# Designing a nanobody against Gar1

The target was Gar1, a component of the H/ACA RNA-protein complex, from Methanomicrobiaceae.

Target sequence: MSLLKLAGIVQFIINEHMIVAKCDAAQLPPLHANIIDRRNRKAGKLVEIFGNIKSPYAVIWCERSDNRTTGEKLYTK

Starting nanobody, numbered sequentially along the chain: QVQLVESGGGLVQSGDSLRLSCTASGRDFKSVYMGWYRQAPGKRRELVADITSSRNPKYADSVKGRFTISRDNTKDTVYLQMNSLKPEDTAVYYCNALLRGQFKLYWGKGTQVTVSS

Co-folded model of the target and the binder:
Amino acid sequence: MSLLKLAGIVQFIINEHMIVAKCDAAQLPPLHANIIDRRNRKAGKLVEIFGNIKSPYAVIWCERSDNRTTGEKLYTK
Amino acid sequence: QVQLVESGGGLVQSGDSLRLSCTASGRDFKSVYMGWYRQAPGKRRELVADITSSRNPKYADSVKGRFTISRDNTKDTVYLQMNSLKPEDTAVYYCNALLRGQFKLYWGKGTQVTVSS
Repeated sequence: MSLLKLAGIVQFIINEHMIVAKCDAAQLPPLHANIIDRRNRKAGKLVEIFGNIKSPYAVIWCERSDNRTTGEKLYTK
Repeated sequence: QVQLVESGGGLVQSGDSLRLSCTASGRDFKSVYMGWYRQAPGKRRELVADITSSRNPKYADSVKGRFTISRDNTKDTVYLQMNSLKPEDTAVYYCNALLRGQFKLYWGKGTQVTVSS
């Protein structure tokens, strides 16, 4: 069973394809990382990192965002 | 506080081109996301194209190959180049933006695009 690394916590839904997640500065996923949910299903791809070094955020592009909720944890492999 | 102002709309004929622009007012306006949406009478507002500050453009299927989104980060401006316009592109076009550190979308008041046959 592969271990999932926390990528971030959904902070804001921009539209049907883009969301913002708050990330952990100590475990920041790289640009273009594949993002999955807690059930190991594809959630999207990281397309932008912003914020400051101690409080980073990610923009994630999704094929659909209507199944995502604020506070939901998202992961990388 | 933050205002988005669209311009470049108008009345054109099928096959023509238009270039829309949307400028954010503010000294240090820095968006992480800007988008173009449109709403035709009786229809829901739909995403046309959007772009991040690192210039990752995305397009609705209905406009791919005809429309190009771009941005000038030094002027806090997003553009929509619309080529090969069709009557079905007739709508009010809105821009929006998500600013760094704020989790609220700012919307412009819209600009009318009318494409006659």

Every structure and every verdict on binding here came from computation, not from experiment.

## The CDR1 and CDR2 contacts

Trial 1 changed the nanobody's Tyr33 to Leu and Ser54 to Asp. Tyr33, in CDR1, had rested against target Ile14 and Met18 and hydrogen-bonded to Asn15, while Ser54, in CDR2, had hydrogen-bonded to target Glu48. Predicted affinity decreased, and the starting design remained the baseline. The variant could not be placed reliably. A negative charge beside the glutamate may have been unwelcome, though either change could have contributed.

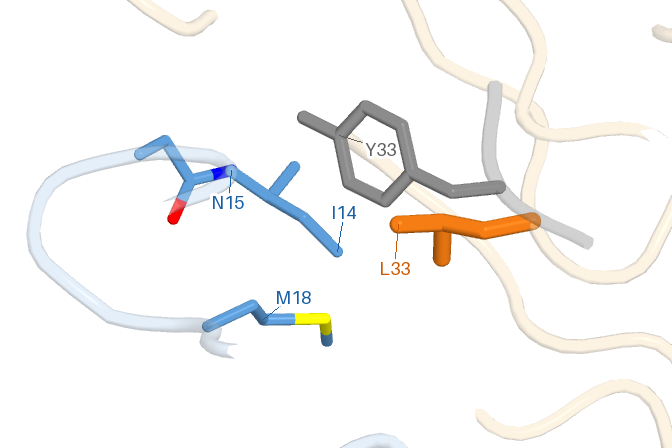
Tyr33 to Leu near target Ile14, Asn15 and Met18, with the old side chain gray, the new one orange and target residues blue. Each close-up shows one of several predicted models, with close polar atoms joined by dashes; some don't hold up in repeat predictions, and the text doesn't count them.

Trial 2 took Val32 to Phe and Lys58 to Leu. The valine had touched target Glu48 and Phe50, and the lysine target Trp61. This was a much poorer predicted binder, with no dependable placement. Perhaps a ring was too bulky for the valine's space.

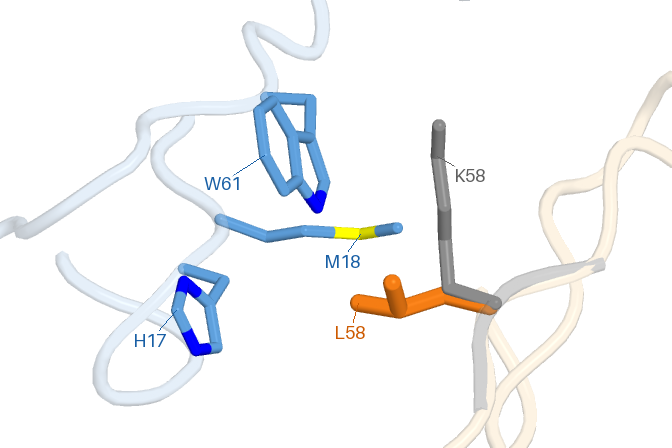
Lys58 to Leu, laid onto the earlier pose, with target His17, Met18 and Trp61.

## The hydrophobic face and its rim

In trial 3, the changes were Asn56 to Phe in CDR2 and Leu98 to Phe in CDR3. Asn56 had only grazed target Val47, whereas Leu98 lay against target Phe12 and Ile14. The modelled interface improved, and this became the baseline.

Phe56 now covered target Val47 and Trp61, Phe98 added target Val20 to the leucine's partners, and Lys58 reached target His17. The rings probably buried more of the nonpolar surface on these strands, although their shares of the gain could not be separated.

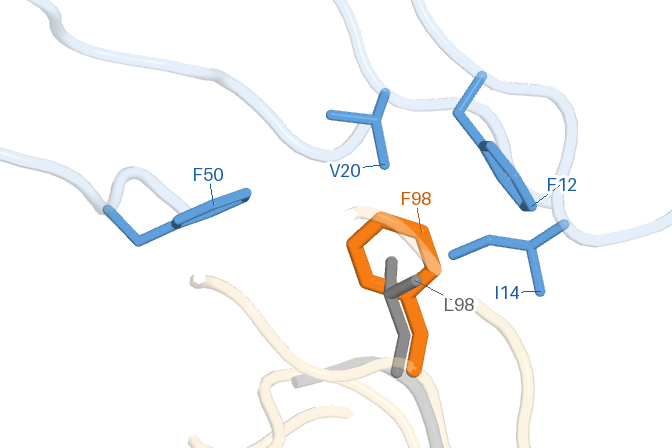
Leu98 to Phe with target Phe12, Ile14, Val20 and Phe50.

Trial 4 combined Tyr33 to Leu with Leu105 to Phe. The tyrosine had contacted target Ile14, Asn15 and Met18, and the CDR3 leucine target Phe12 and Ile14. Predicted affinity decreased sharply. Leu33 kept only Met18, Phe105 found no new partners, and the nanobody's Phe103 came away from Phe12. Thinner packing at 33 and crowding in CDR3 were both plausible causes.

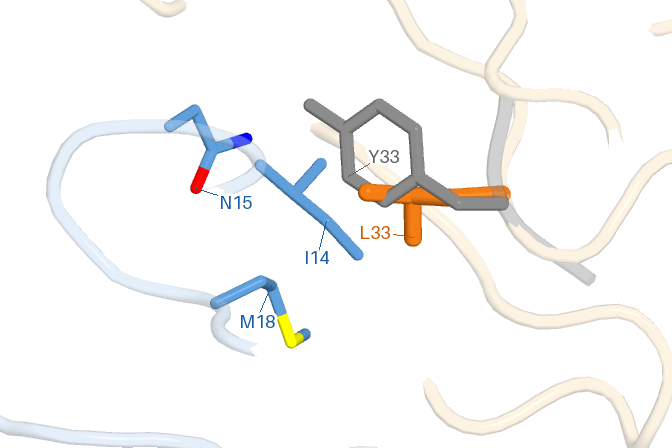
Tyr33 to Leu beside target Ile14, Asn15 and Met18.

Trial 5 made a single change, Lys58 to Asn, where the lysine had leaned on target His17 and Trp61. Predicted affinity stayed about level, so the baseline stood. Asn58 gave up His17 but both touched and hydrogen-bonded to Trp61. Elsewhere, Phe56 gained target Met18 and Phe103 lost target Phe12. The positive charge at 58 appeared dispensable.

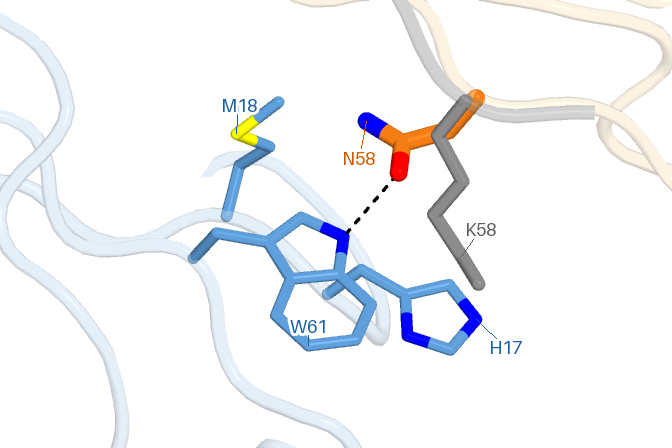
Lys58 to Asn with target His17, Met18 and Trp61.

Trial 6 revisited the residues around target Ile14, with Tyr33 to Val and Leu105 to Gln. The tyrosine had also engaged target Asn15 and Met18, and the leucine target Phe12. The result was a poorer predicted binder.

Val33 touched only Met18, while Gln105 kept the leucine's partners and hydrogen-bonded to the Ile14 backbone. CDR2 gained some packing but lost contacts with target His17, Val47 and Trp61. The new bond may not have repaid those losses, or the cost of putting an amide on nonpolar surface.

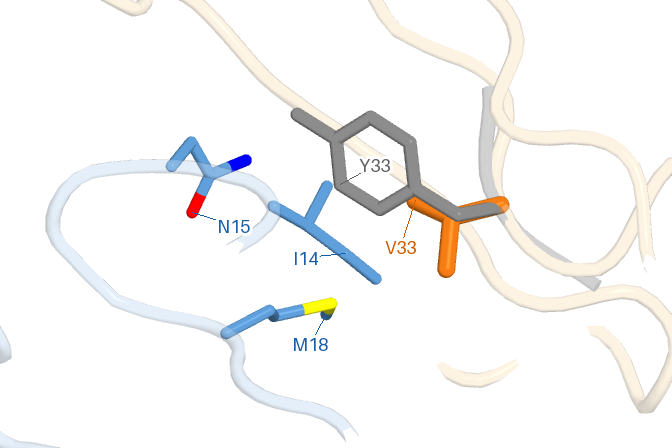
Tyr33 to Val near target Ile14, Asn15 and Met18.

## Around target Glu48

Trial 7 changed Val32 to Asp and Ser54 to Arg. The valine had sat against target Phe50, and the serine had hydrogen-bonded to target Glu48 and the backbone of Val47. The modelled interface deteriorated badly, and no trustworthy pose emerged. Arginine beside glutamate might sound attractive, but it may not have fitted the serine's place, and aspartate was an unlikely partner for a phenyl ring.

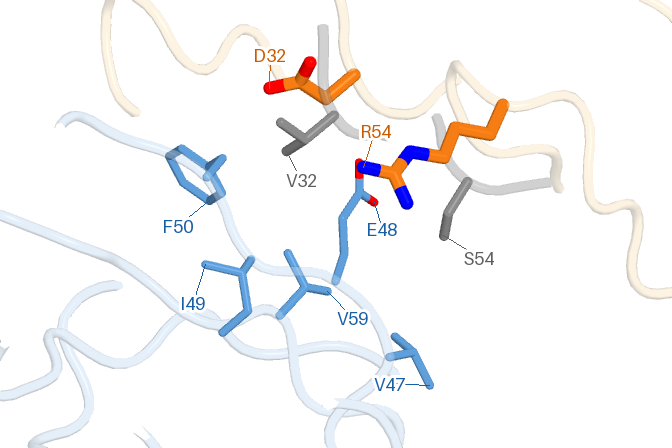
Ser54 to Arg and Val32 to Asp with target Val47, Glu48, Ile49, Phe50 and Val59.

Trial 8 tested Thr52 to Gly alone, at a CDR2 position that had pressed against target Met18. Predicted affinity decreased steeply. The glycine merely brushed target Glu48, Ser54 lost its hydrogen bonds to that glutamate, and Phe56 left target Val47. Because the effects spread to its neighbours, the threonine probably supported the loop's shape as well as filling space.

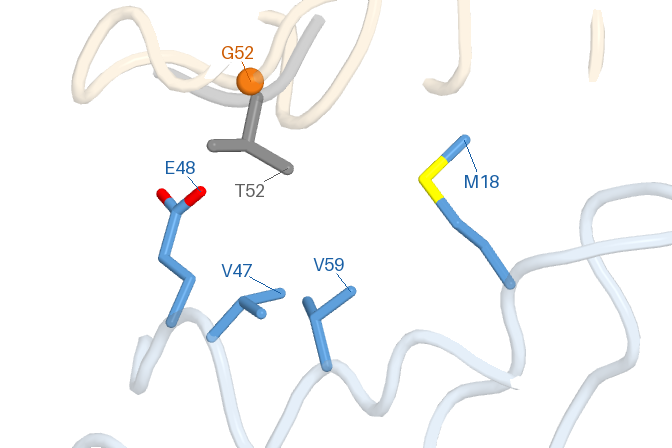
Thr52 to Gly with target Met18, Val47, Glu48 and Val59.

Trial 9 paired Ser54 to His with Phe98 to His. The serine had bonded to target Val47 and Glu48, and the phenylalanine had covered target Phe12, Ile14 and Val20. This variant was a far poorer predicted binder and had no reliable pose. Histidine may have been too large for the first site, too polar for the second, or both.

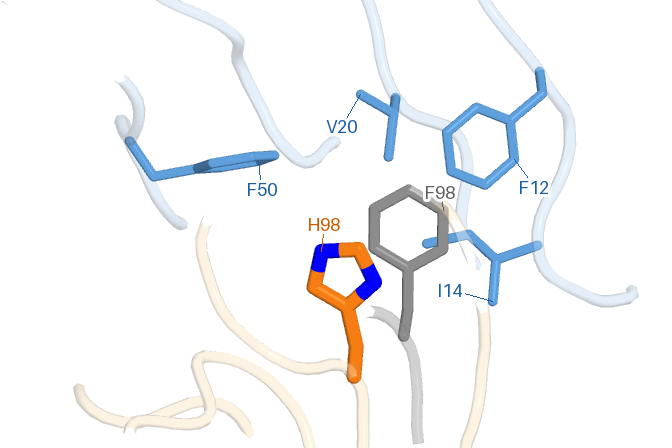
Phe98 to His near target Phe12, Ile14, Val20 and Phe50.

## CDR3 and the target's aromatic residues

Trial 10 made the changes Phe98 to Trp and Leu105 to Tyr. Both original residues had touched target Phe12 and Ile14, with Phe98 also reaching Val20. The modelled interface deteriorated severely, leaving the nanobody's position uncertain. Enlarging both side chains over the same patch may have exceeded the available room.

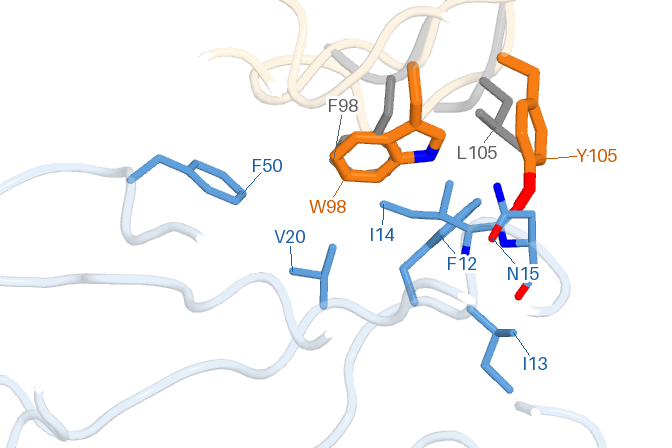
Phe98 to Trp and Leu105 to Tyr with target Phe12, Ile13, Ile14, Asn15, Val20 and Phe50.

Trial 11 changed only Phe103 to Leu. This CDR3 ring had spread across target Gln11, Phe12, Val20, Phe50 and Tyr57. Predicted affinity increased, and Leu103 joined the baseline.

The leucine retained just Phe50 and Tyr57, so the contacts alone did not explain the gain. A smaller side chain may have settled more comfortably near Phe98. Touching more of the target was evidently no guarantee of a better prediction.

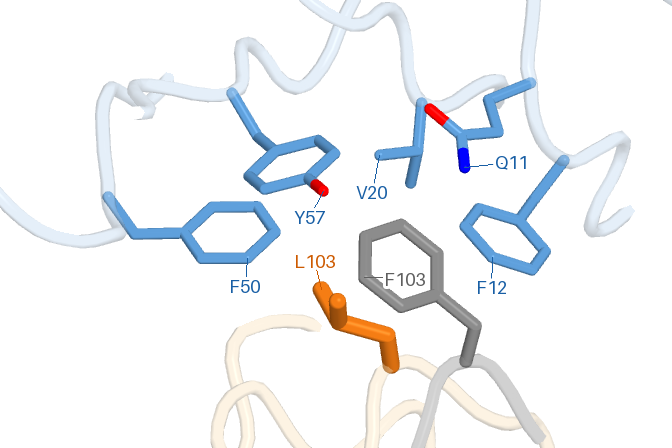
Phe103 to Leu with target Gln11, Phe12, Val20, Phe50 and Tyr57.

## The CDR2 loop and its neighbours

Trial 12 brought Val32 to Thr together with Arg55 to Tyr. Val32 had nestled against target Phe50 and Val59, while Arg55 had no lasting target contact. Predicted affinity decreased substantially. Thr32 traded that packing for a hydrogen bond to target Glu48, and Tyr55 scarcely reached target Val47. Threonine resembles valine in shape, so the lost nonpolar character was a reasonable suspect, though the tyrosine could also have mattered.

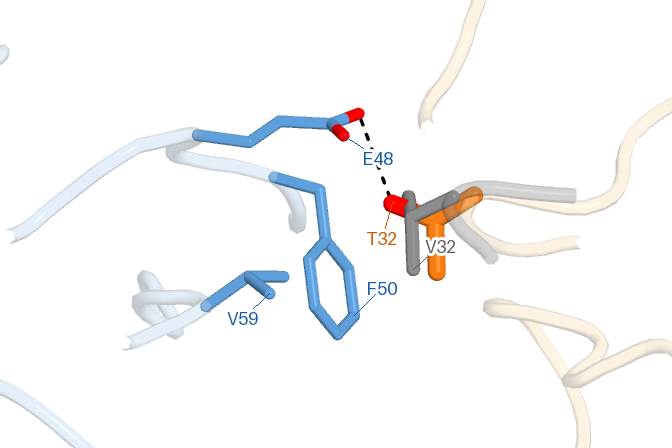
Val32 to Thr beside target Glu48, Phe50 and Val59.

In trial 13, the changes were Pro57 to Ile in CDR2 and Lys104 to Arg in CDR3. Neither original residue had touched the target consistently. The variant was a better predicted binder, and both changes were carried forward.

Ile57 only skimmed target Trp61 and Arg104 made no stable contact, but neighbouring Phe56 now reached target His32. The benefit was probably indirect, perhaps because removing proline let CDR2 adjust, although neither change was tested alone.

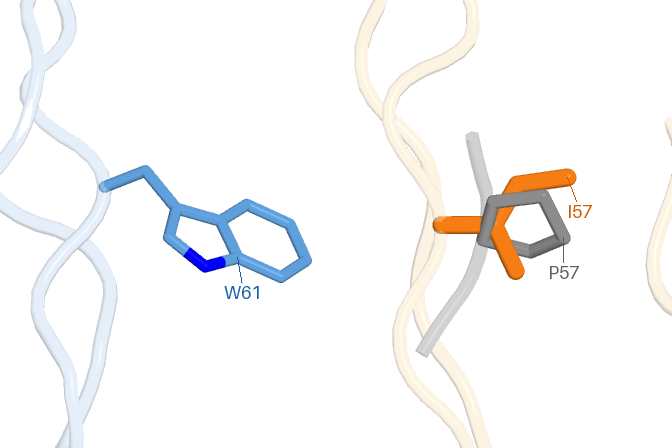
Pro57 to Ile with target Trp61.

Trial 14 changed Ser54 to Pro and Ile57 to Thr. Ser54 had hydrogen-bonded to the target's Val47 backbone and, through its own backbone, to Glu48. Ile57 had lightly touched target Trp61. The modelled interface deteriorated greatly.

Pro54 lost hold of the target, while Thr57 remained marginal. Arg100 gained a salt bridge to Glu48, but Val32 lost packing and Tyr33 lost its bond to target Asn15. Proline has neither a hydroxyl nor a backbone NH to donate, which likely explained much of the decline.

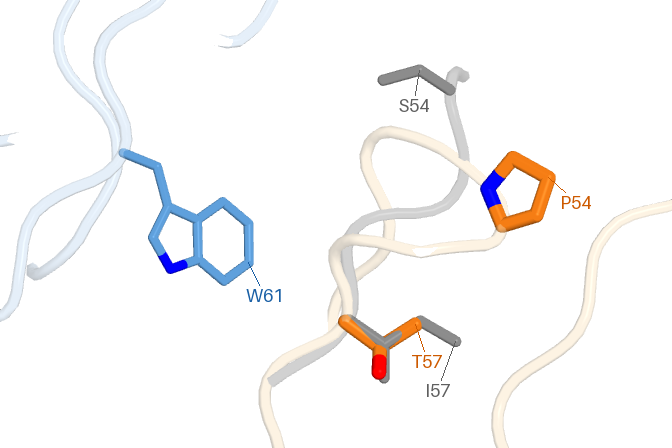
Ser54 to Pro and Ile57 to Thr near target Trp61, with the old binder laid onto the new pose.

## From target Met18 across to Phe50

Trial 15 combined Tyr33 to Val with Arg100 to Gly. Tyr33 had packed against target Ile14 and Met18 and bonded to Asn15, and Arg100, in CDR3, had lain on target Phe50. Predicted affinity increased, giving a new baseline.

Val33 lost the hydrogen bond but held Ile14 and Met18 and added target Val59, while Gly100 hardly touched Phe50. Asp50 and Phe56 gained packing on Met18, and Thr52 bonded to target Glu48, although a few other contacts lapsed. Removing bulk may have let the surfaces seat more closely. The same valine had been part of a poorer predicted binder in trial 6, so its value seemed to depend on the changes around it.

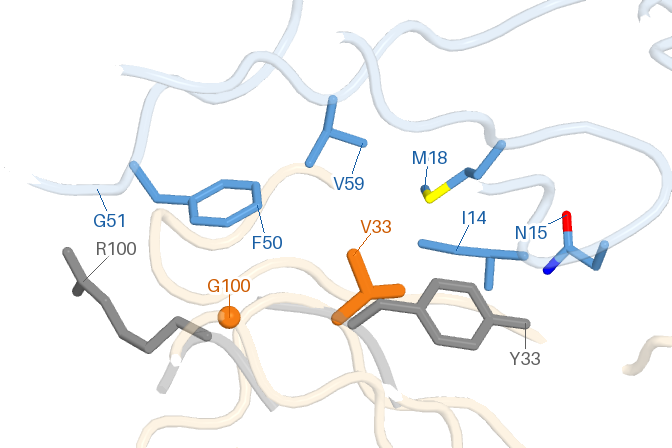
Tyr33 to Val and Arg100 to Gly with target Ile14, Asn15, Met18, Phe50, Gly51 and Val59.

Trial 16 tried Ser31 to Val, at a CDR1 position with no regular target contact. Predicted affinity was essentially unchanged, and the change was not kept. The valine also stayed clear of the target, presumably leaving its nonpolar surface nothing to cover.

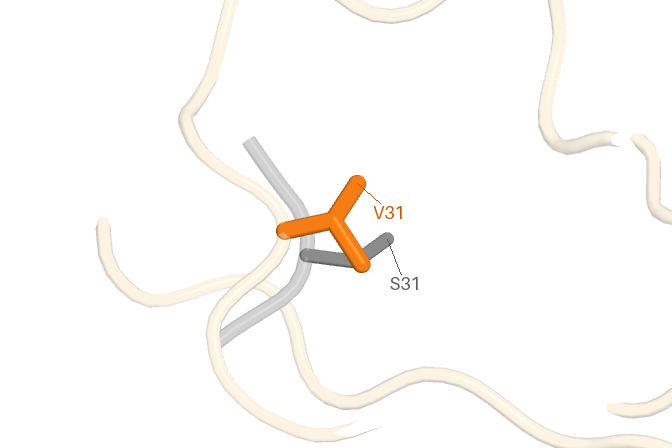
Ser31 to Val, with no target residue close enough to be drawn.

## Along target Glu48 and Trp61

Trial 17 changed Ser53 to Arg and Lys58 to Asn. The serine had hydrogen-bonded to target Glu48, and the lysine had rested on target Trp61. The modelled interface held about even, and the baseline stayed. Arg53 only grazed Glu48, as Asn58 did target His17 and Trp61. Ser53's bond seemed expendable, perhaps because Thr52 and Ser54 could still hold the glutamate.

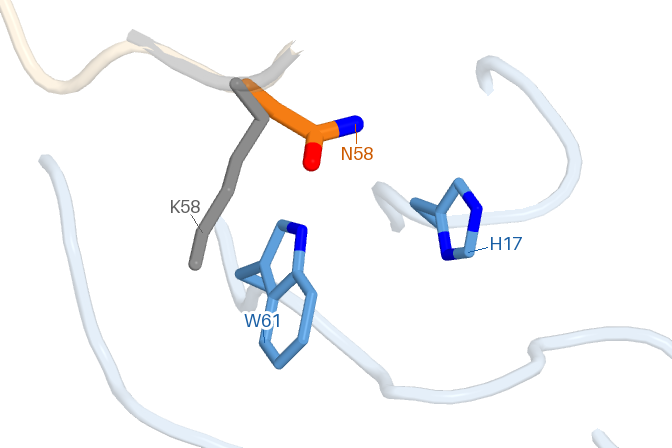
Lys58 to Asn near target His17 and Trp61.

Trial 18 paired Ser31 to Val, away from the target, with Lys58 to Asn, against target Trp61. It was neither a better nor a poorer predicted binder, and was set aside. Val31 remained out of contact, Asn58 kept Trp61, and Leu105 picked up target Ile14. This fitted the tolerance each change had shown alone.

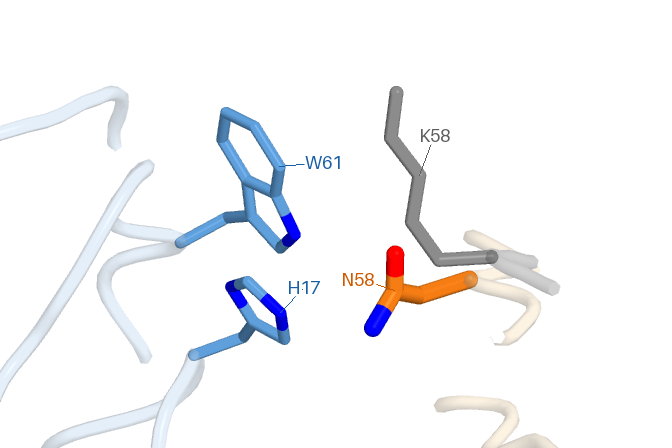
Lys58 to Asn with target His17 and Trp61.

Trial 19 changed Phe56 to Arg and Lys58 to Arg. Phe56 had covered target Met18, Val47 and Trp61, and Lys58 had also touched Trp61. Predicted affinity decreased heavily.

Arg56 kept Val47 and Trp61 and bonded to the Val47 backbone, but lost Met18. Arg58 retained Trp61 and added target His17. Since position 58 had tolerated asparagine, the likelier cause was putting a charge in place of the ring at 56, though the paired changes left that unproven.

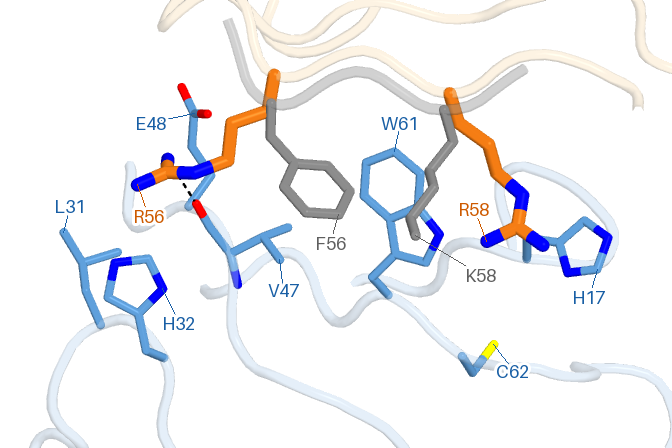
Phe56 to Arg and Lys58 to Arg with target His17, Leu31, His32, Val47, Glu48, Trp61 and Cys62.

## What Gar1 asked of a binder

The best design came from trial 15 and was a far better predicted binder than the start, with a confidently modelled interface. It carried Tyr33 to Val, Asn56 to Phe, Pro57 to Ile, Leu98 to Phe, Arg100 to Gly, Phe103 to Leu and Lys104 to Arg.

Final sequence: QVQLVESGGGLVQSGDSLRLSCTASGRDFKSVVMGWYRQAPGKRRELVADITSSRFIKYADSVKGRFTISRDNTKDTVYLQMNSLKPEDTAVYYCNAFLGGQLRLYWGKGTQVTVSS

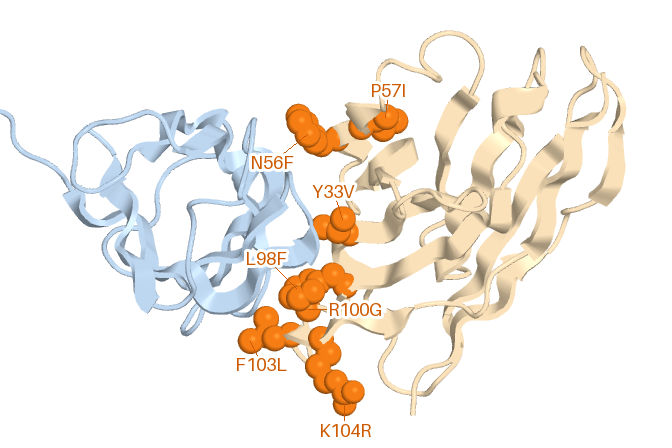
The final complex, with the target pale blue, the binder pale orange and side chains that differ from the start as orange spheres.

The predictions favored nonpolar side chains sized to fit the target's strands. The nanobody's Phe98 covered target Phe12, Ile14 and Val20, and its Phe56 covered Met18, Val47 and Trp61. Smaller residues filled in around them: Leu103 on target Phe50 and Tyr57, Leu105 on Phe12, Val32 on Phe50 and, in the design with Gly100, Val33 on Ile14, Met18 and Val59.

They also favored keeping small hydroxyl-bearing residues, especially Thr52 and Ser54, at target Glu48, while the nanobody's Tyr37 and Asp50 bonded to target Asn15 in the best design. Binder positions 31, 53 and 58 allowed some freedom.

The predictions argued against glycine at 52 and, less directly because these changes came in pairs, against replacing Ser54 or Val32, putting polar side chains at 56 or 98, or adding bulk at 98 and 105. A new hydrogen bond or salt bridge did not rescue the variants that had lost nonpolar packing.